A phenylalanine closes the chain of this target, the antitoxin of a type II RES/Xre toxin-antitoxin system from Chitinibacteraceae. Its ring ends a short, glycine-rich tail, which forms the binding site together with nearby helices and a serine-rich loop. The binder is a 70-residue minibinder. Every structure and binding effect described here is inferred by computation, and none has been observed.

Target sequence: MTKAAVLPTSRHAVPNVAGVSRLRGLADQLGRATPGARIELIRAGMPAELVGDIAEAFDISKQQVYGVLHIPASTGARLTKENKTLGVAESERVARIVEITRAAVEAFGDERKAKRWLTSPSRSFNGATPFSMLDTEIGAQEVRRVLVVIQYGGVF

Starting binder: SIPTEEEMKQKRKELKKAFYDLLDEYDEKGIDDFDIIQPKVTKILKDIGVEQTASANNIILEAFVFVKNN

Here is the predicted structure of the unmutated complex.
């Protein structure tokens, strides 16, 4: 990984371009990977700094991301500060978020709408957001099912 | 039989137009009640030949409303 460019400000800075590229690259990598390669990537552990990247990409709090990953915010912050990876279970949930985001983009044909749909309360999820459902495999399967129905319905 | 990719593309185009026309009509009338719109949605899906379960039809309607409003 090459060194990131210096940002002009700290708190109200231009969006993190490196983080956006990192997430897009990961989504492409996971989408092309065989099941075996995907398993190996998850077992190696994903960088903890992806939590911040996901939070920024979806315009949600890091706390909401940690909630889906089932990791205490203090633990996630420490791993990020120390430039460490997430555990296997958390890395699998990151891979799930990335995969389902890719599926949502395919269903809606628009990245901004897909991310907005994922973070909007929905009758299809009894008022929960699709993103919040991704903390369990059963919830993720329900989100996948709904996206397939949307895609067959030709909404976009 | 299983529709071809081209047949599916045409059905989706027809579906999209019919749904947006219906939603625009109901916007002009000031009707935004999901339960009032749903039977019209079901008829559109049936007429185009893509009707699914009631659950799936509701998912499709909600998605169209979302896209129209965002």

Each variant is compared with the parent, the best design so far. All mutations are in the binder, and all residues numbered above 100 belong to the target.

What happens when the binder receives K16→L and E62→D? In helix 1, K16 rests on the target's F156 and hydrogen-bonds to its backbone. In helix 3, E62 lies against S122 and R123, with hydrogen bonds to the S122 and S124 side chains and the R123 and S124 backbone. The pair is predicted to weaken binding greatly, and no reliable pose emerges. Aspartate keeps the charge but may be too short to reach the loop, though K16→L could also contribute.

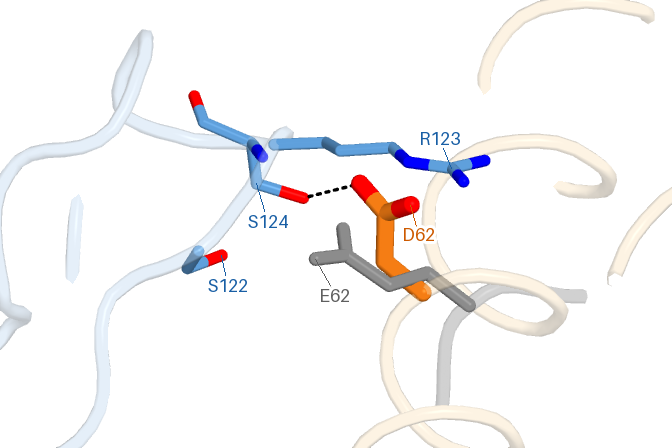
E62→D beside the target's S122, R123 and S124, with the old side chain gray, the new one orange and target residues blue. Only one of the repeated predictions is pictured each time, with dashes for its possible hydrogen bonds; some don't hold up in repeat predictions, and the text doesn't count them.

How does K16→L fare with E62→W, again replacing the residues on F156 and the serine loop? This variant ranks far worse and has no dependable placement. Tryptophan is bulky and cannot accept hydrogen bonds as a carboxylate does, a likely mismatch for this loop.

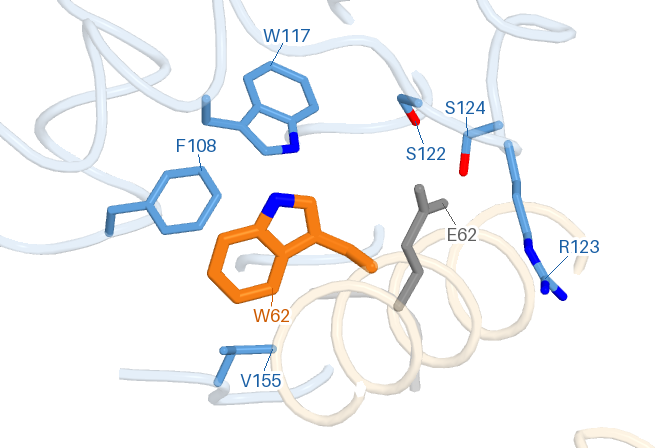
E62→W laid onto the parent's pose, near the target's W117, S122, R123 and S124.

What about K16→Y with F66→W? Besides the lysine on F156, this replaces a helix 3 ring nestled among the target's F108, K113, R116 and W117. Predicted binding is much weaker, and the pose is uncertain. Those aromatic rings and long side-chain stems may leave too little room for tryptophan.

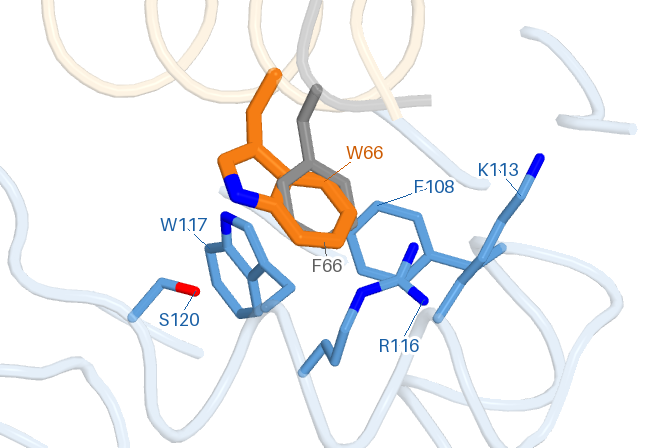
F66→W among the target's F108, K113, R116, W117 and S120.

What follows from F34→L and F66→Y? F34, in helix 2, leans on the target's R123, while F66 fills the pocket by W117. The variant ranks far below the parent, without a credible pose. Tyrosine adds only a hydroxyl, but burying one without a partner is costly, which could explain the result.

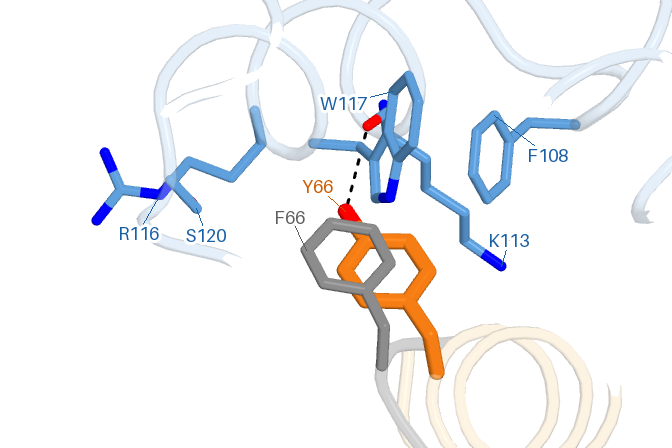
F66→Y with the target's F108, K113, R116, W117 and S120.

How do L15→I and F66→M compare with the parent? L15, in helix 1, touches the target's G153, and F66 is the pocket ring. The mutations are predicted to weaken binding, leaving the placement unresolved. Both preserve hydrophobic character, so shape may matter: methionine lacks a flat face, and isoleucine branches closer to the backbone.

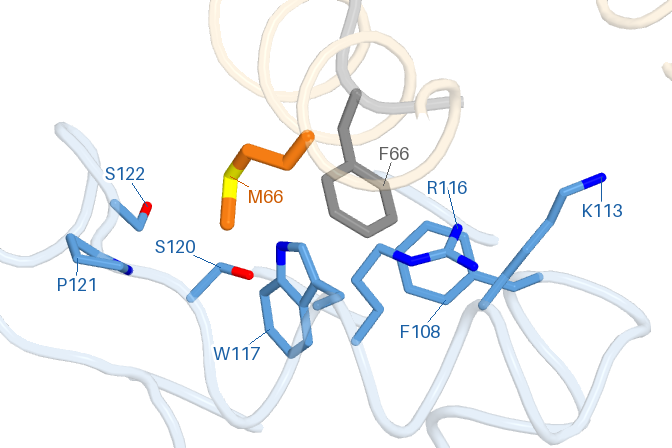
F66→M near the target's F108, K113, R116, W117 and the S120–S122 stretch.

What do I59→H and F64→I do in helix 3? I59 covers the target's V146 and V149, and F64 meets V155. The variant ranks far worse, with no trustworthy complex. A polar histidine plausibly suits the valines poorly, although the smaller residue at 64 may share responsibility.

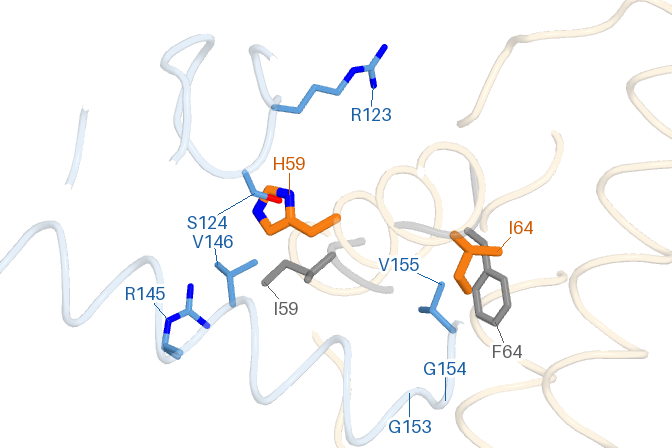
I59→H and F64→I laid onto the parent's pose, with target residues including R145, V146 and V155.

Where does R12→M with F66→G rank? R12, in helix 1, lies on the target's G154, and F66 sits against F108 and W117. It ranks worse, and its pose is unsettled. Glycine would empty the pocket and could loosen the helix, yet the drop is smaller than in the tryptophan and tyrosine variants. The contacts do not explain that difference.

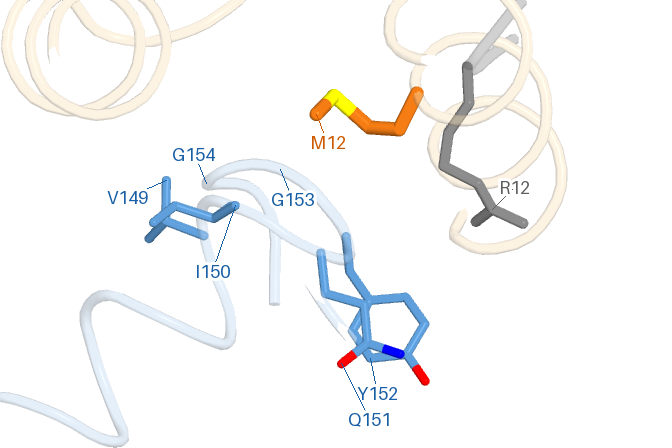
R12→M beside the target's V149–G154 stretch.

What is the effect of S55→P and F66→H? S55, early in helix 3, only grazes the target's R145, whereas F66 is well enclosed. A large loss of binding is predicted, with no reliable pose. Histidine brings polarity into the pocket and proline constrains the backbone, so either could be responsible.

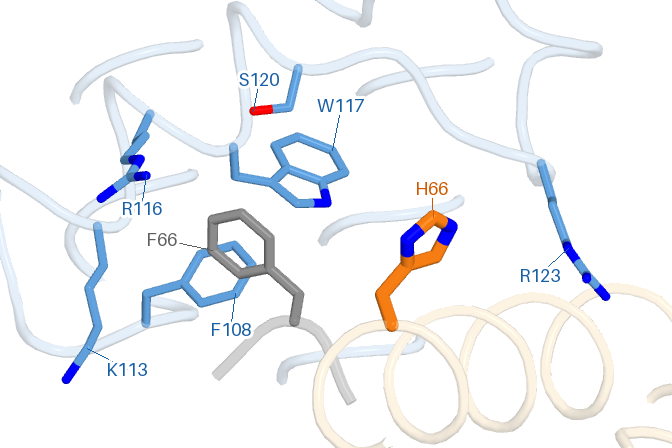
F66→H laid onto the parent's pose, near the target's F108, K113, R116 and W117.

How does the binder respond to K16→F and N70→I? K16 bonds to F156, and N70, the binder's last residue, touches and hydrogen-bonds to the target's R116. The variant ranks worse and cannot be placed with confidence. Neither new side chain can form hydrogen bonds, which may matter at these polar contacts.

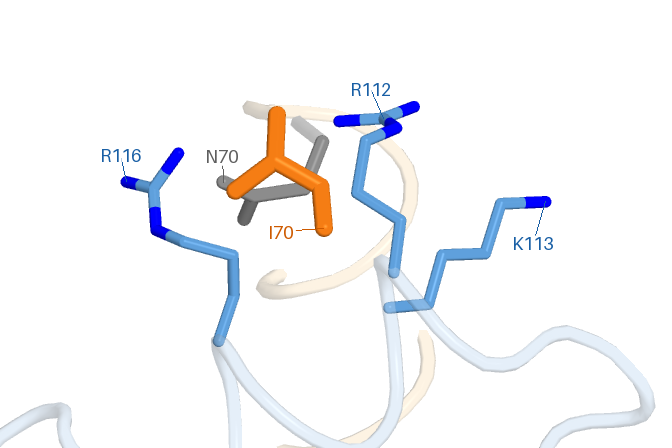
N70→I near the target's R112, K113 and R116.

What comes of A63→I with F66→Y? A63 fits against the target's I150 and V155, a helical turn from the pocket ring. Together they are predicted to weaken binding sharply, and no convincing pose appears. Isoleucine may hold the helix away from the target, but the earlier tyrosine variant fell similarly without it.

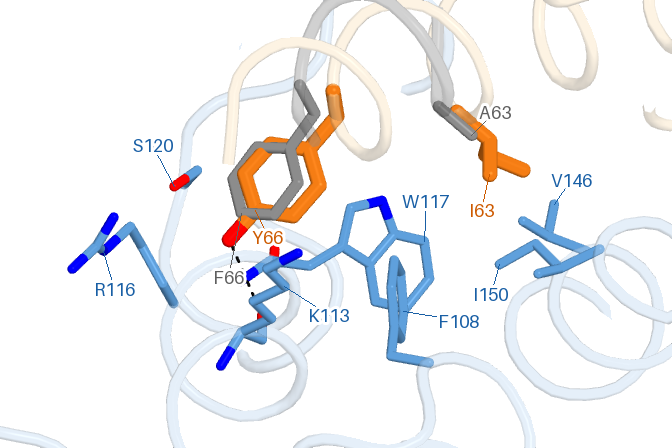
F66→Y and A63→I with target residues including F108, W117, V146 and I150.

What if F66→R accompanies V67→A? Next to the pocket ring, V67 contacts the target's F108, V155 and F156. The ranking is far worse and the arrangement uncertain. Arginine would put positive charge beside K113 and R116, while alanine would cover less hydrophobic surface.

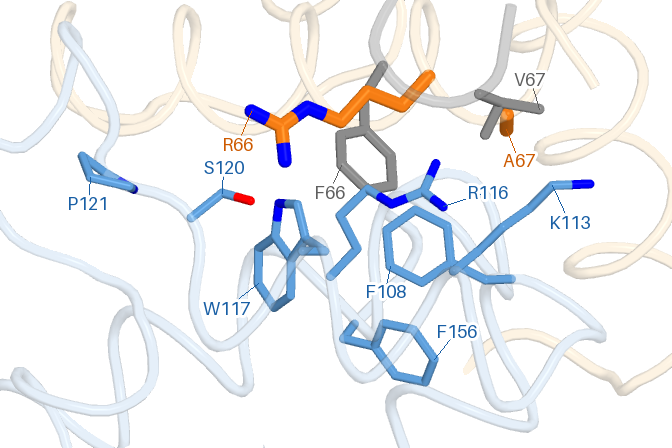
F66→R and V67→A with target residues including F108, K113, R116, W117 and F156.

How do Y20→D and F64→W fare? Y20, in helix 1, just brushes the target's V155, on which F64 rests. Predicted binding is essentially unchanged, so the parent stays. W64 touches G154 and V155, while D20 makes no lasting contact. The binder's Q52 gains Y152 and I59 gains I150, but K16 loses F156. The gains and losses may cancel, and the K16 contact appears dispensable here.

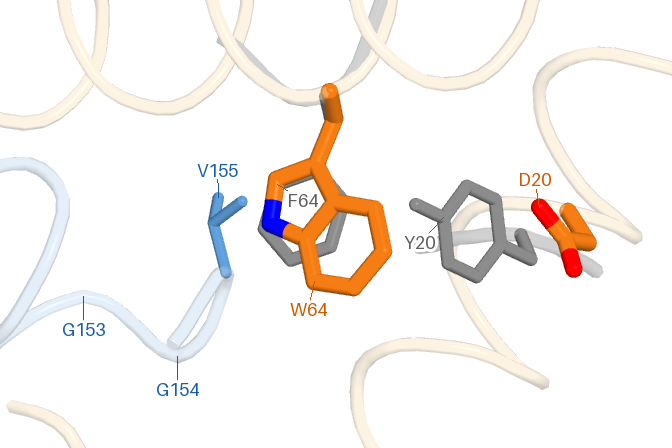
F64→W and Y20→D beside the target's G153, G154 and V155.

What results from R12→V and V67→P? R12 touches the target's G154, and V67 joins F108 to the tail residues V155 and F156. The variant ranks far worse, with no dependable pose. Proline probably distorts helix 3 right beside F66, though its effect is not isolated.

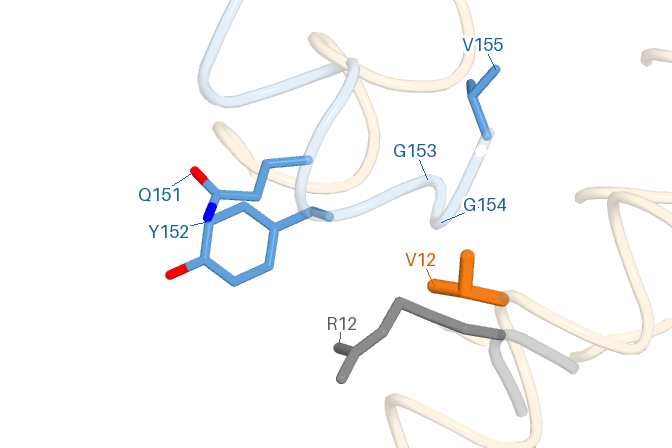
R12→V laid onto the parent's pose, beside the target's Q151–V155 stretch.

What happens with K16→A and E62→M, which replace the hydrogen-bonding partners of F156 and the serine loop? Binding is predicted to weaken greatly, and the placement is unclear. Methionine has roughly glutamate's reach without its carboxylate. Taken with the aspartate and tryptophan variants, this suggests that both length and chemistry matter, although each also changes K16.

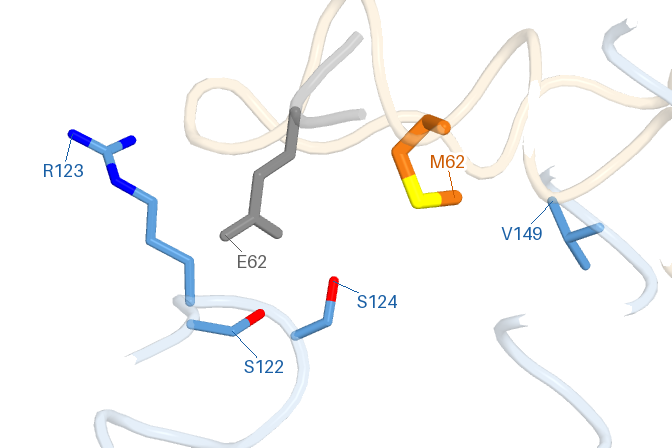
E62→M laid onto the parent's pose, near the target's S122, R123, S124 and V149.

Where do K16→R and F66→Y leave the design? The old residues contact the target's F156 and the W117 pocket, respectively. This variant ranks far worse and lacks a credible pose. Arginine preserves lysine's charge, and tyrosine has now fared badly with different partners, making the hydroxyl the likelier cause.

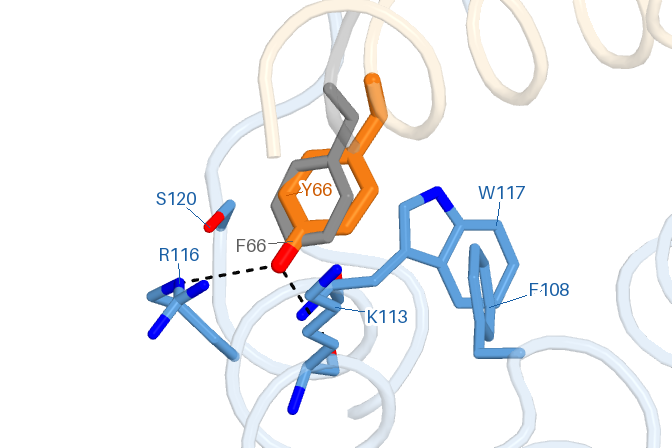
F66→Y surrounded by the target's F108, K113, R116, W117 and S120.

What do F34→A and I60→L bring? F34 leans on the target's R123, and I60, in helix 3, covers V149 and G153. The variant ranks about level with the parent and is not kept. L60 retains both contacts, while A34 has no stable one. The binder's M8 gains Y152 and I59 gains I150, as V67 loses V155. The ring at 34 seems optional, which also points to F66→Y in the earlier F34→L variant.

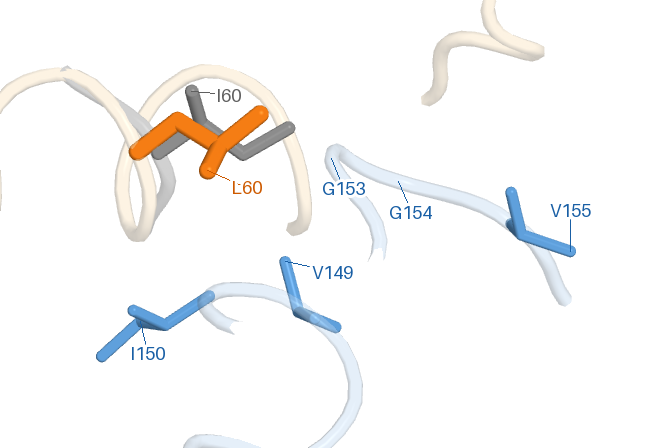
I60→L near the target's V149, I150 and G153–V155.

How does I60→L fare with N70→Q? I60 lies on the target's V149 and G153, and N70 bonds to R116. The pair is predicted to strengthen binding, and this variant becomes the parent. L60 touches V149, while Q70 keeps a hydrogen bond to R116 and rests against K113. Glutamine's extra reach may help, but neither mutation is tested alone.

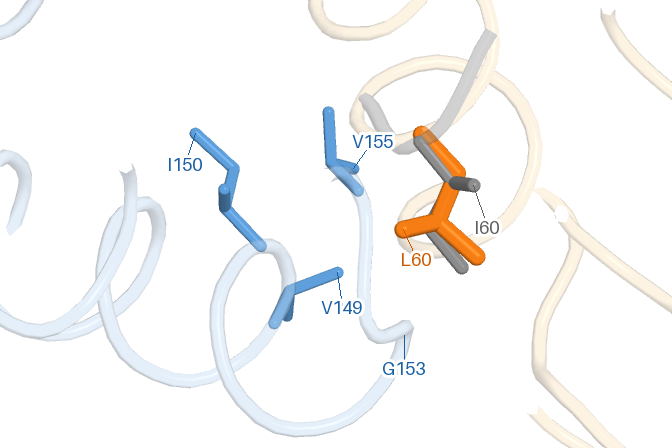
I60→L with the target's V149, I150, G153 and V155.

What about T53→Y and S55→E on this parent? T53, in the loop before helix 3, has no persistent target contact, and S55 skims R145. The variant ranks better, so both mutations carry forward. Y53 reaches V155, and E55 forms a salt bridge with R145. The pose shifts: the binder's L15, F19 and Y20 gain F156, while L15 leaves G153, A56 leaves V149 and K16 loses its bond to the F156 backbone. Charge pairing and fuller cover of the tail probably both contribute.

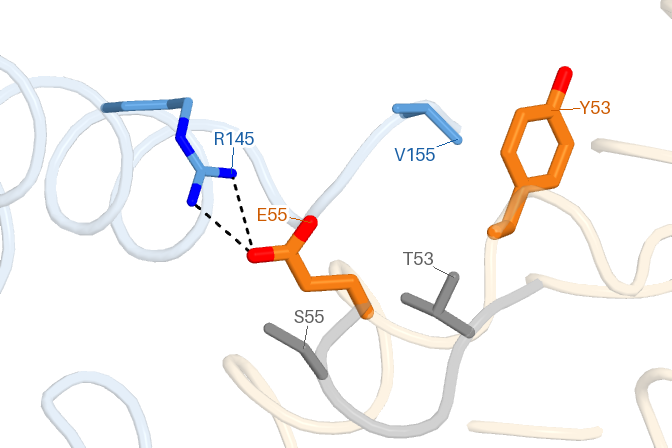
S55→E and T53→Y with the target's R145 and V155, the parent laid onto the variant's pose.

What is the effect of F34→Y and N57→L? F34 lies on the target's R123, and N57, in helix 3, makes only glancing contact with F156. Stronger binding is predicted, and both mutations are kept. Y34 stays on R123, and L57 now sits against F156. Leucine should suit that ring better than a polar amide does, though tyrosine's share is unknown.

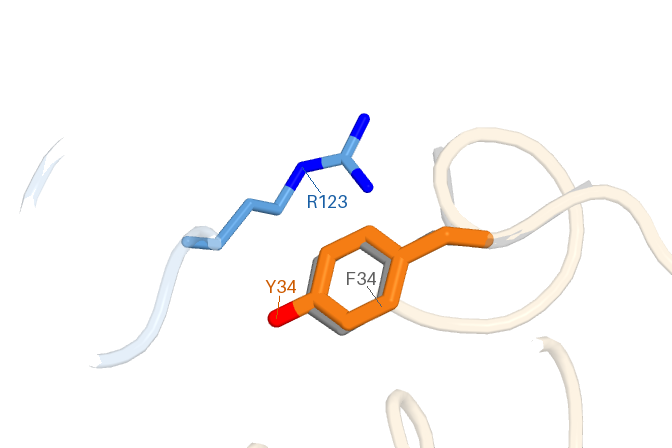
F34→Y beside the target's R123.

This variant is the best overall. It carries F34→Y, T53→Y, S55→E, N57→L, I60→L and N70→Q, ranks far better than the start and has a confidently predicted interface.

Final binder: SIPTEEEMKQKRKELKKAFYDLLDEYDEKGIDDYDIIQPKVTKILKDIGVEQYAEALNILLEAFVFVKNQ

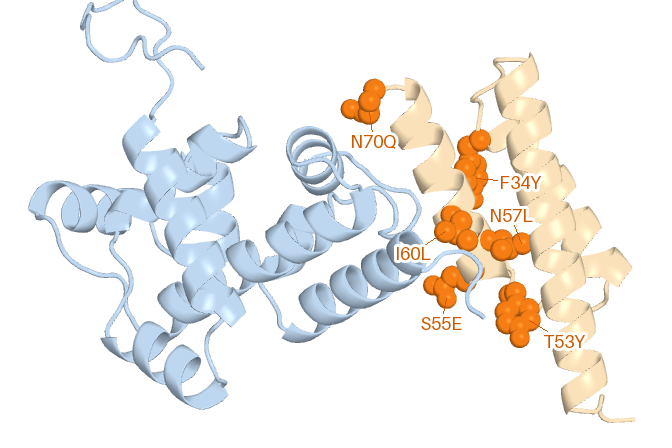
The whole final complex, with the target pale blue, the binder pale orange and side chains that differ from the start as orange spheres.

The predictions favor a binder whose helix 3 carries most of the interface. Phenylalanine at 66 fills the pocket of the target's F108, K113, R116 and W117, and glutamate at 62 hydrogen-bonds to the S122–S124 loop. Every variant replacing either ranks lower, although always alongside another mutation. Aliphatic residues at 59, 60 and 67, with a small alanine at 63, cover the target's V146, V149, I150 and F108.

Around that core, the favored design surrounds the terminal F156 with the binder's L15, K16, Y53, A56 and L57. At the edges, its E55 pairs with R145, D35 pairs with R123 beside Y34, and Q70 rests on K113. The predictions argue against even conservative changes at 62 or 66, and more tentatively against histidine at 59, added bulk at 63 and proline in helix 3. They favor adding contact at the rim, with nonpolar side chains for the target's tail and acidic ones for its arginines.